Student: The target is an Hpt domain-containing protein from Clostridia: MEKETMLSLERLGVDTESALARFMNNGALYEKFLRRFVQDQNYAALTEAVREGRVQDAFAAAHTLKGVSANLSLTRLTESVSEVVEALRAGDLEAARALMPAVEEAYREITAFLRELPA

The starting nanobody is: QVQLQESGGGLVEAGGSLRLSCLGSGLTSLLLLRGWFRQAPGKEREFVASIDLSDGTTNYADSVKGRFTISRDNAKNTVYLQMSSLKPEDTAVYYCAGLLINLGRVWGQGTQVTVSS

Computed backbone of the complex, before any changes:
């Protein structure tokens, strides 16, 4: 993985040291899964379920998105989604809705960067 | 649903060799990578070696390059770490690790390697 790509990820709050350890120093595989994250459907499922008041569906999507983002060391997204997961676990849809703007910002920030990575 | 079990640790003299084995059981088709980490007393767990199960690509920590070799036997669901030219600083608990397709990690229980001078 290019040094400039790693520095840019760090500026976006990605914990690149923990990511490389998790990927056993296979930076190429880590980069491959970062690119695949752009195609992940859990953010869209989360926003739709929250909008429609489907608490259980929203929890499932948020919980999965938290797991995927954590495993890629996307710290800002993981932290914001974790708050939504806890609100939905408590059945508090209004709290979840209030937390969604932070999730959207973190998601759009990282996915905009990932879409621009050279092949 | 994936379990990893190490074997082959022990006491060896400096300059000697040892081969560690890591047997995988359960849904081993879920594994993307297998590897070895080690933890010396008072130190953080550190990466040693890994092998990409799709293409066989290996990675090594700088401290072990040229002395350790990771390999696999897919028919036996086993990954090996051949250690040679062992030094006292290689003394550690060695852990087998796997990276799953959901990017979760699984660990073995560890095997002690002690290198005497």
């Amino acid at each position: 993985m290019e040094k400039e790509t790693m520095l840019s990820l760090e500026r976006l709050g990605v914990d690149t040291e923990s990511a490389l350890a998790r990927f056993m120093n296979n930076g190429a595989l880590y980069e491959k899964f970062l690119r695949r994250f752009v195609q992940d459907q859990n953010y869209a499922a989360l926003t739709e379920a929250v909008r429609e008041g489907r608490v259980q569906d929203a929890f499932a999507a948020a919980h999965t998105l938290k797991g995927v983002s954590a495993n890629l060391s996307l710290t800002r997204l993981t932290e914001s989604v974790s708050e939504v997961v806890e609100a939905l676990r408590a059945g508090d849809l209004e709290a979840a809705r209030a937390l969604m703007p932070a999730v959207e910002e973190a998601y759009r920030e990282i996915t905009a960067f990932l879409r621009e990575l050279p092949a | 649903q994936v379990q990893l079990q190490e074997s082959g640790g022990g006491l060896v003299e400096a300059g000697g060799s040892l081969r560690l084995s890591c047997l995988g059981s359960g849904l081993t088709s879920l594994l993307l990578l297998r590897g070895w980490f080690r933890q010396a007393p008072g130190k953080e767990r550190e990466f040693v070696a890994s092998i990409d199960l799709s293409d066989g690509t290996t990675n090594y920590a700088d401290s072990v390059k040229g002395r350790f070799t990771i390999s696999r036997d897919n028919a036996k669901n086993t990954v090996y770490l051949q250690m040679s030219s062992l030094k006292p600083e290689d003394t550690a608990v060695y852990y087998c690790a796997g990276l799953l397709i959901n990017l979760g990690r699984v660990w073995g229980q560890g095997t002690q390697v002690t290198v005497s001078s």

Tutor: All structures and binding effects here are computed, not measured, and may be mistaken.

Student: Numbering each chain sequentially, take T57V in the nanobody's CDR2, where the threonine makes no steady contact with the target. Is this variant predicted to strengthen or weaken binding?

Tutor: It is predicted to strengthen it, and becomes the current lead. The valine makes no steady contact either, and nanobody R105 loses a hydrogen bond to the backbone of target A21, so the contacts don't explain the gain.

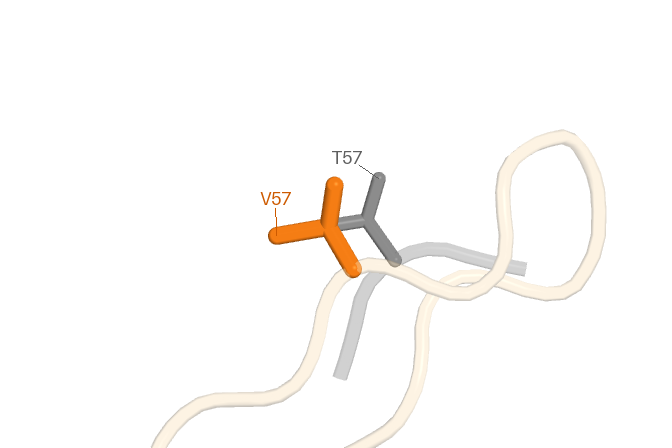
T57V, with the old side chain gray, the new one orange and no target residue, blue in other close-ups, near enough to draw. The close-ups each come from a single predicted structure, whose polar contacts are dashed; the text follows the consensus of the predictions, so the two can differ.

Student: In CDR1, L33 rests against target F23, M24, N26 and L29. True or false: relative to the current lead, L33F would favor binding.

Tutor: False; it is predicted to disfavor binding strongly, and no reliable pose emerges. Phenylalanine is still hydrophobic, but its broad, rigid ring probably cannot fit where leucine does.

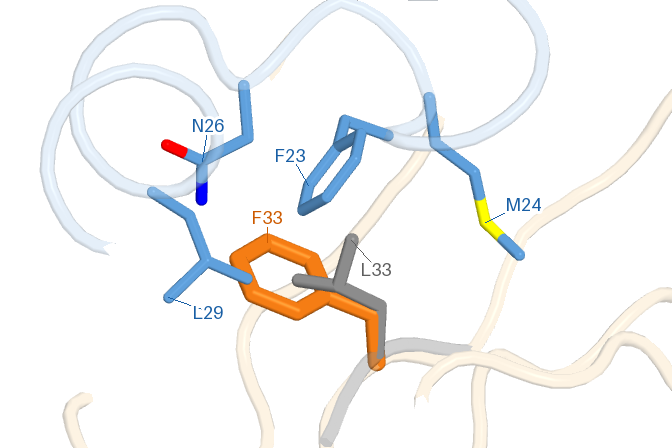
L33F overlaid on the lead's pose, beside target F23, M24, N26 and L29.

Student: Consider L33V, R34Y, D52N and L103F together. Besides L33's contacts, R34 in CDR1 grazes target M24, and D52 in CDR2 hydrogen-bonds to target N26. L103 in CDR3 lies against target F23, F33 and N71, its backbone hydrogen-bonded to R22. Does this variant bind less or more avidly?

Tutor: Far less avidly, by prediction. The valine keeps only target M24, N52 loses the hydrogen bond, and Y34 still just grazes M24. F103 adds target L72 but loses the bond to R22, while nanobody L99 picks up M24. The losses plausibly outweigh the additions, though no single change can be blamed.

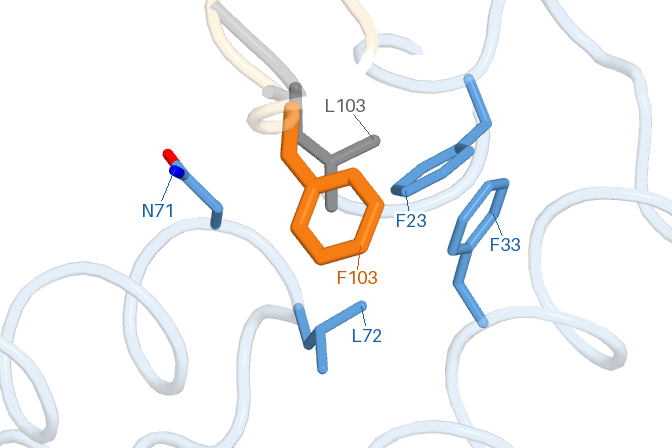
L103F beside target F23, F33, N71 and L72.

Student: N59 in CDR2 leans on target N25. Is N59G predicted to strengthen or weaken binding?

Tutor: To weaken it greatly, leaving no dependable pose. Glycine removes the side chain that meets target N25 and makes the backbone more flexible, and either could be the cause.

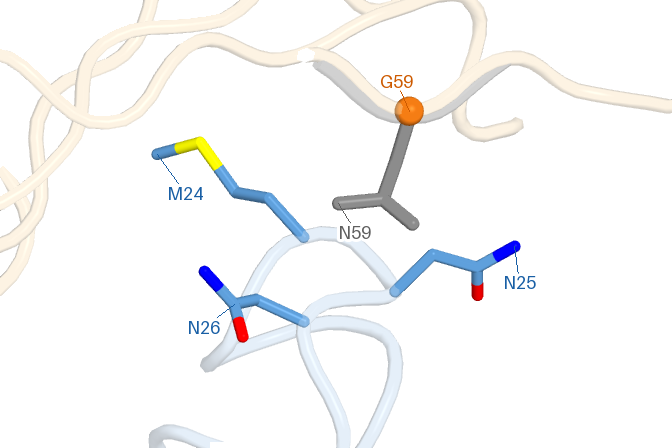
N59G overlaid on the lead's pose, beside target M24, N25 and N26.

Student: Next come L33F, L99Y, L103Y and R105D. Both L33 and L103 touch target F23. In CDR3, L99 meets target R22 and F23, and R105 lies against R22 despite their like charges. True or false: this set would favor binding.

Tutor: False; predicted binding falls sharply, with no convincing pose. An aspartate near target R22 looks attractive, but the aromatic rings may crowd F23. L33F is just as damaging alone, so we learn little about the others.

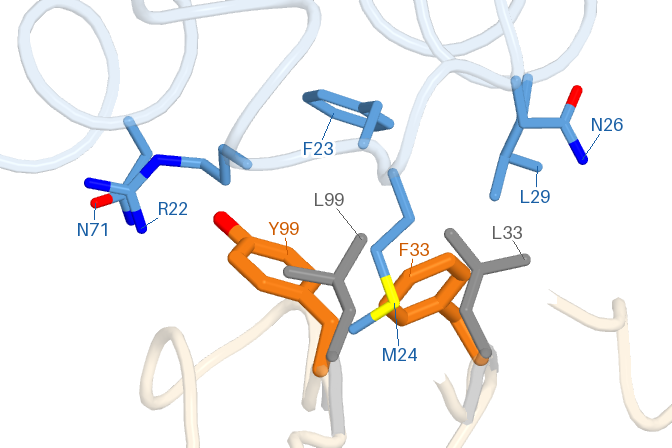
L33F and L99Y overlaid on the lead's pose, with target R22, F23, M24, N26, L29 and N71.

Student: A97, at the base of CDR3, just brushes target M24. Does the A97D variant bind less or more avidly than the current lead?

Tutor: Much less avidly in the model, which finds no settled pose. A charged group beside a nonpolar methionine probably gives up water without gaining a partner. Even a light contact can mark a sensitive position.

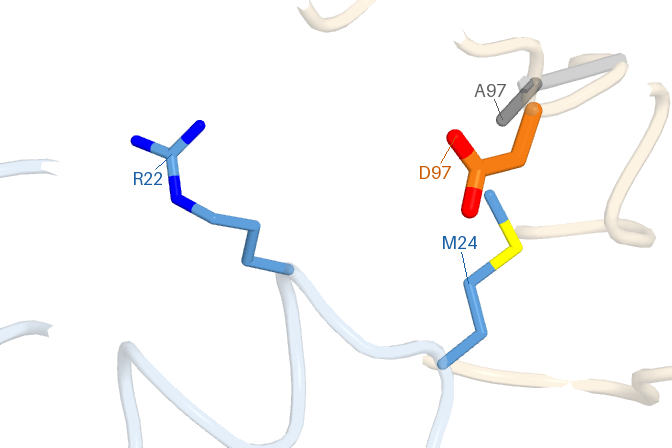
A97D overlaid on the lead's pose, near target R22 and M24.

Student: S50 in CDR2 sits against target M24 and hydrogen-bonds to its backbone. Is S50F predicted to strengthen or weaken binding?

Tutor: To weaken it severely; the nanobody cannot be placed reliably. Phenylalanine has no hydroxyl for that bond, and its ring likely takes up the room the methionine needs.

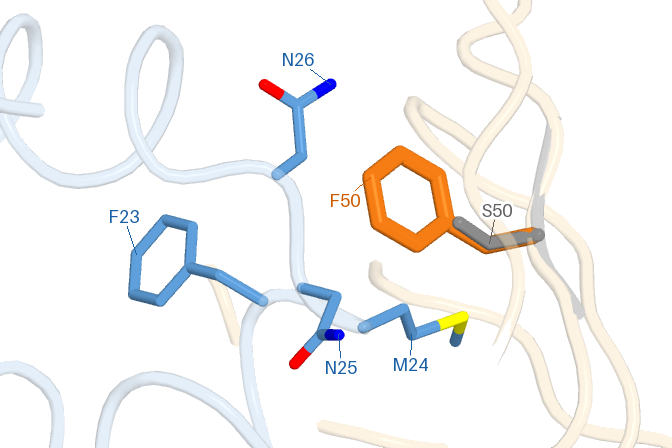
S50F overlaid on the lead's pose, beside target F23, M24, N25 and N26.

Student: Now L32P, N59F, L99N and L103S. L32 in CDR1 touches target F33, N59 meets target N25, and L99 and L103 both contact target F23. True or false: these changes would favor binding.

Tutor: False; they are expected to disfavor it heavily, and no trustworthy pose remains. Polar replacements for the CDR3 leucines probably strip hydrophobic cover from target F23, and proline may distort CDR1, but the effects cannot be separated.

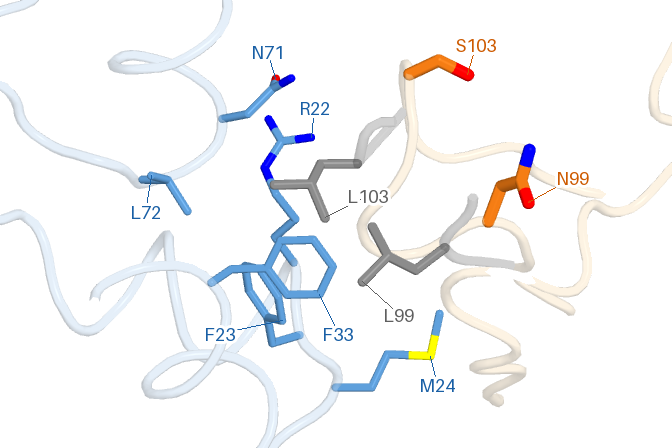
L103S and L99N overlaid on the lead's pose, with target R22, F23, M24, F33, N71 and L72.

Student: G104 in CDR3 has only glancing contact with target R22. Does G104R bind less or more avidly?

Tutor: More avidly, according to the prediction, so it joins T57V in the current lead. The arginine also only grazes target R22, and nanobody D52 loses its hydrogen bond to target N26. Replacing glycine might steady the loop, but the contacts offer no explanation.

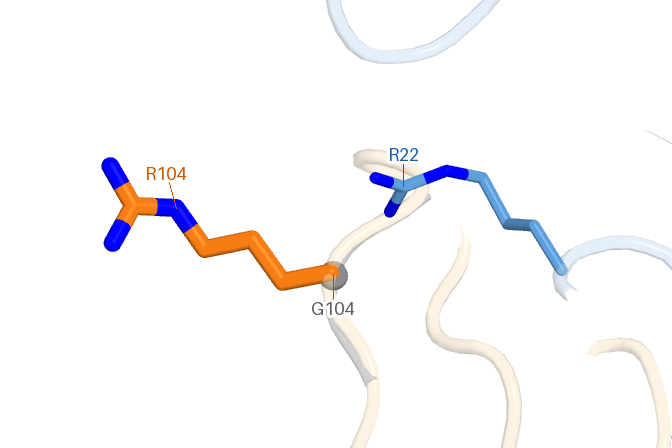
G104R near target R22.

Student: Take S50W, G98F, L103S and R105D. S50 bonds to target M24, which G98 in CDR3 brushes. L103 covers target F23, F33, N71 and L72, and R105 adjoins target R22. Is this variant predicted to strengthen or weaken binding?

Tutor: To weaken it drastically, with no credible pose. Large rings probably crowd target M24, echoing S50F, while serine would leave the hydrophobic patch uncovered. Their separate shares are unknown.

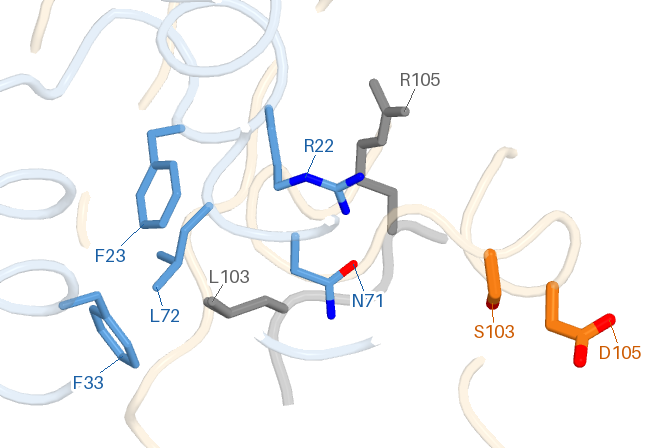
L103S and R105D overlaid on the lead's pose, with target R22, F23, F33, N71 and L72.

Student: What about S50G, D52K, L99Y and R104N? S50 bonds to target M24, D52 now skims target N26 and L29, L99 meets target R22 and F23, and R104 grazes R22. True or false: together they would favor binding.

Tutor: False; predicted binding is far poorer. Y99 keeps the leucine's contacts and hydrogen-bonds to target N71's backbone. N104 also bonds to N71, L103's backbone bond shifts there from R22, and framework F47 gains target A21. K52 stays marginal, while G50 loses the bond to M24 and hardly reaches it. The new bonds may not make up for that loss, though no change is isolated.

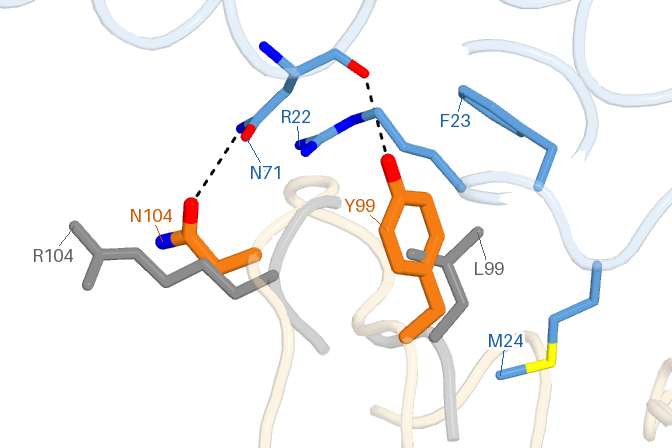
L99Y and R104N with target R22, F23, M24 and N71.

Student: L99I swaps the leucine against target R22 and F23 for its isomer. Does this variant bind less or more avidly?

Tutor: Far less avidly, as computed, and without a reliable pose. Size and hydrophobicity are preserved, so shape probably matters: isoleucine branches next to the backbone, which could upset the loop or its fit against target F23.

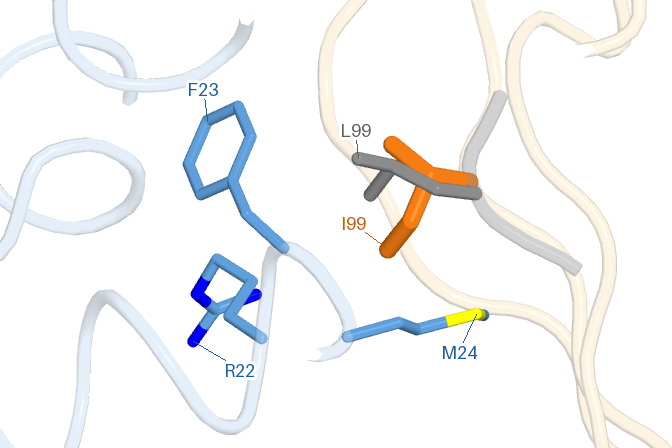
L99I beside target R22, F23 and M24.

Student: Consider L33I, R34D, A97R and R105S. L33 touches target F23, M24 and L29, R34 and A97 brush M24, and R105 lies on target R22. Is this variant predicted to strengthen or weaken binding?

Tutor: To weaken it greatly. R97 hydrogen-bonds to the backbones of target A21 and R22 and presses on R22 and M24. I33 trades target F23 for N26, D34 still brushes M24, and S105 has no steady contact. Losing cover on F23 or putting new charges near M24 could be responsible.

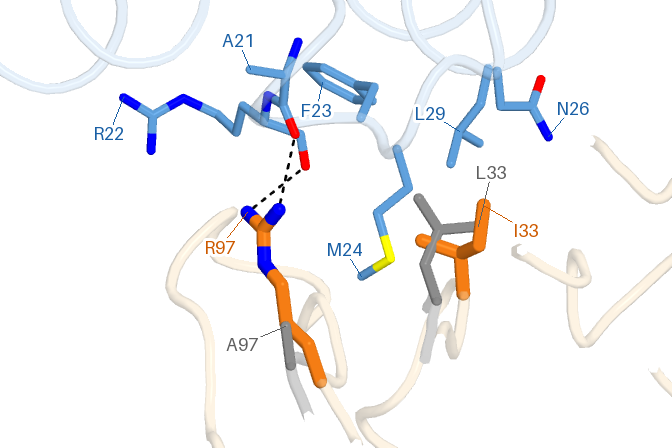
L33I and A97R with target A21, R22, F23, M24, N26 and L29.

Student: N102 in CDR3 hydrogen-bonds through its backbone to target N71. True or false: N102T would favor binding.

Tutor: False; predicted binding is essentially unaffected, and the current lead stays. The threonine only skims target N71, without the bond, which suggests that neither the bond nor the asparagine is critical.

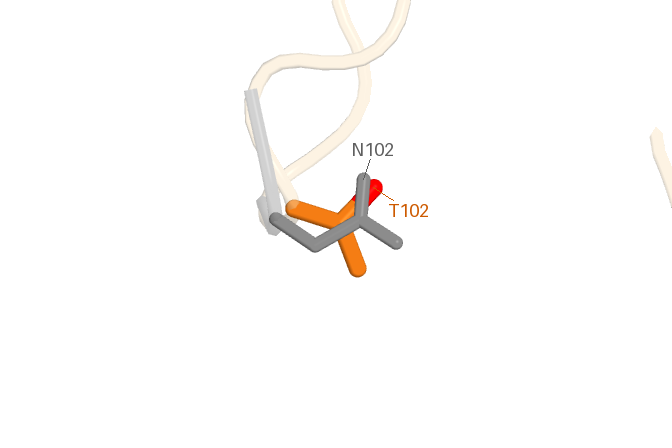
N102T, with no target residue near enough to draw.

Student: G98 makes only faint contact with target M24. Does G98L bind less or more avidly than the current lead?

Tutor: Much less avidly in the prediction, with no well-defined pose. The variant containing G98F fares similarly. Glycine may be leaving room for the methionine, or allowing a backbone shape that CDR3 needs.

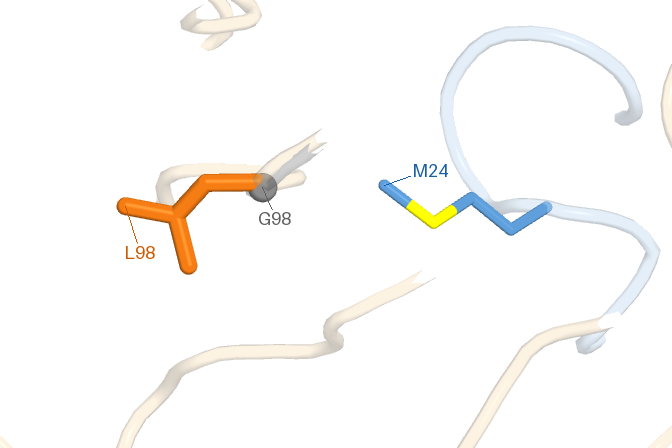
G98L overlaid on the lead's pose, beside target M24.

Student: Now take L103F alone. The leucine covers target F23, F33, N71 and L72, with a backbone bond to R22. Is it predicted to strengthen or weaken binding?

Tutor: To weaken it, clearly though not drastically. The ring touches target R22, F23, F33 and N71, but L72 and the backbone bond are lost. Nanobody L99 leaves R22, and R105 shifts to touch M24 and bond with the backbones of target A21 and R22. The larger ring seems to fit only by rearranging its neighbors.

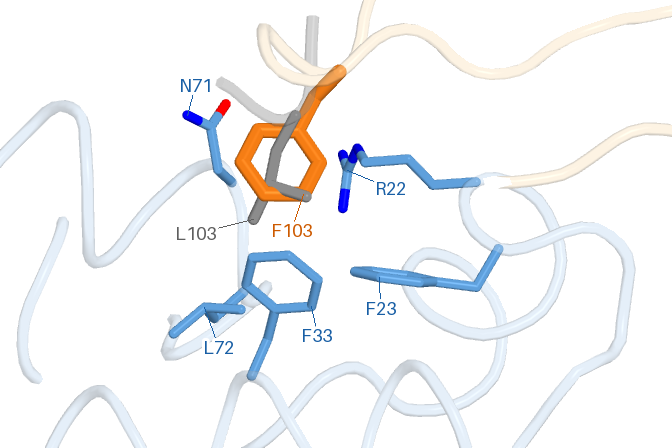
L103F beside target R22, F23, F33, N71 and L72.

Student: R105 rests on target R22, positive charge beside positive charge. True or false: R105I would favor binding.

Tutor: False; computed binding stays about the same, so the change is not kept. Isoleucine still touches target R22 without the like charge, while nanobody L99 loses its contact there. The repulsion may be minor, or its relief offset by that loss.

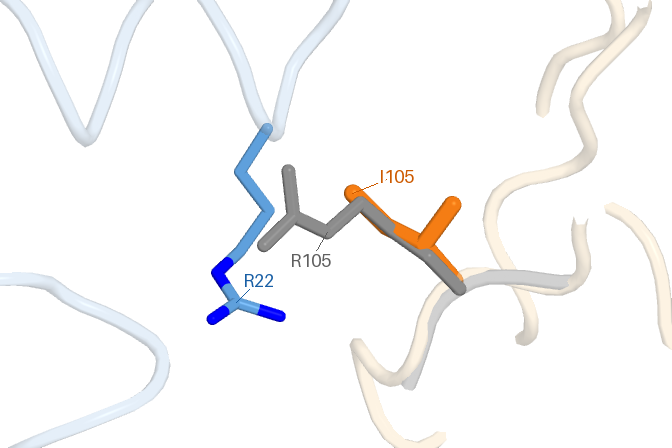
R105I beside target R22.

Student: Take L33V, S50W, D52L and L103I. L33 and L103 contact target F23, S50 bonds to target M24, and D52 skims target N26 and L29. Does this variant bind less or more avidly?

Tutor: It is predicted to bind far less avidly, with no convincing pose. Tryptophan probably crowds target M24, and valine and isoleucine may fit poorly around F23, but none is tested alone.

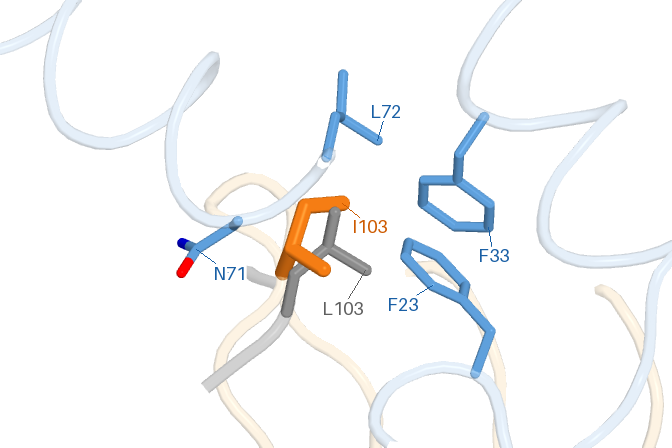
L103I beside target F23, F33, N71 and L72.

Student: Consider S29E, I101P, N102T and R105T. S29 in CDR1 has no steady contact, I101 in CDR3 grazes target F33, N102's backbone bonds to target N71, and R105 adjoins target R22. Is this variant predicted to strengthen or weaken binding?

Tutor: To strengthen it, making it the current lead. E29 and T105 have no steady contact, P101 still grazes target F33, and T102 keeps the backbone bond. Nanobody L32 gains target L29, while L99 loses R22. Proline may stiffen CDR3, and losing R105's charge may help, but N102T and R105I are each neutral alone, so the credit belongs to the set.

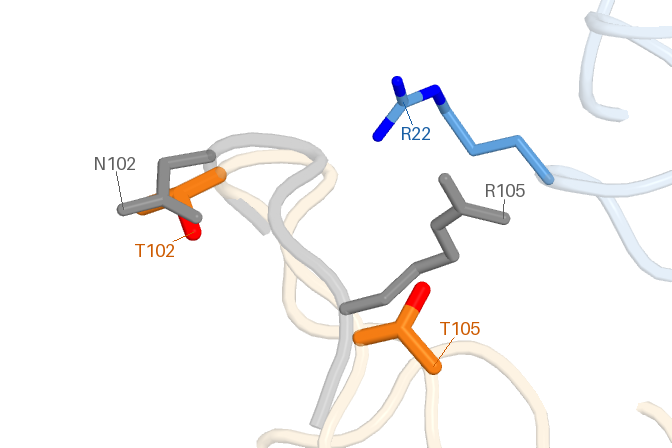
N102T and R105T near target R22.

Student: Which design comes out best overall?

Tutor: That one, with predicted binding far better than the starting nanobody's. It carries S29E, T57V, I101P, N102T, G104R and R105T: QVQLQESGGGLVEAGGSLRLSCLGSGLTELLLLRGWFRQAPGKEREFVASIDLSDGVTNYADSVKGRFTISRDNAKNTVYLQMSSLKPEDTAVYYCAGLLPTLRTVWGQGTQVTVSS

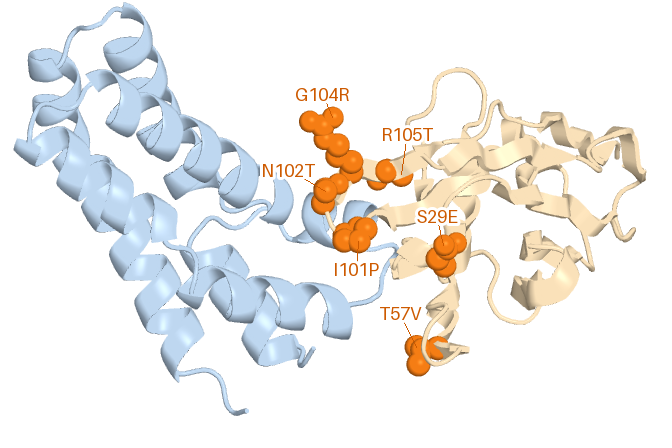
The final complex, with the target pale blue, the nanobody pale orange and the changed side chains as orange spheres.

Student: So what does this target want from a binder?

Tutor: The predictions favor a close fit around its M24 loop and the neighboring helices, and the final interface is modelled with confidence. Target M24 is held by nanobody L33, framework F37 and F47, and S50, whose small polar side chain suits a hydrogen bond to the M24 backbone. F47 and N59 meet target N25. Leucines at nanobody positions 33, 99 and 103 cover target F23, while L32 reaches target L29 and F33. The backbones of T102 and L103 bond to target N71 and R22, respectively.

They favor keeping those leucines and N59, with small residues at 50, 97 and 98. Avoid aromatic rings at 33, 50 and 103, isoleucine at 99, charge at 97 and bulk at 98. Positions 102 and 105 are more forgiving, and the predicted gains come from changes at or beyond the edge of the interface, with the core left intact.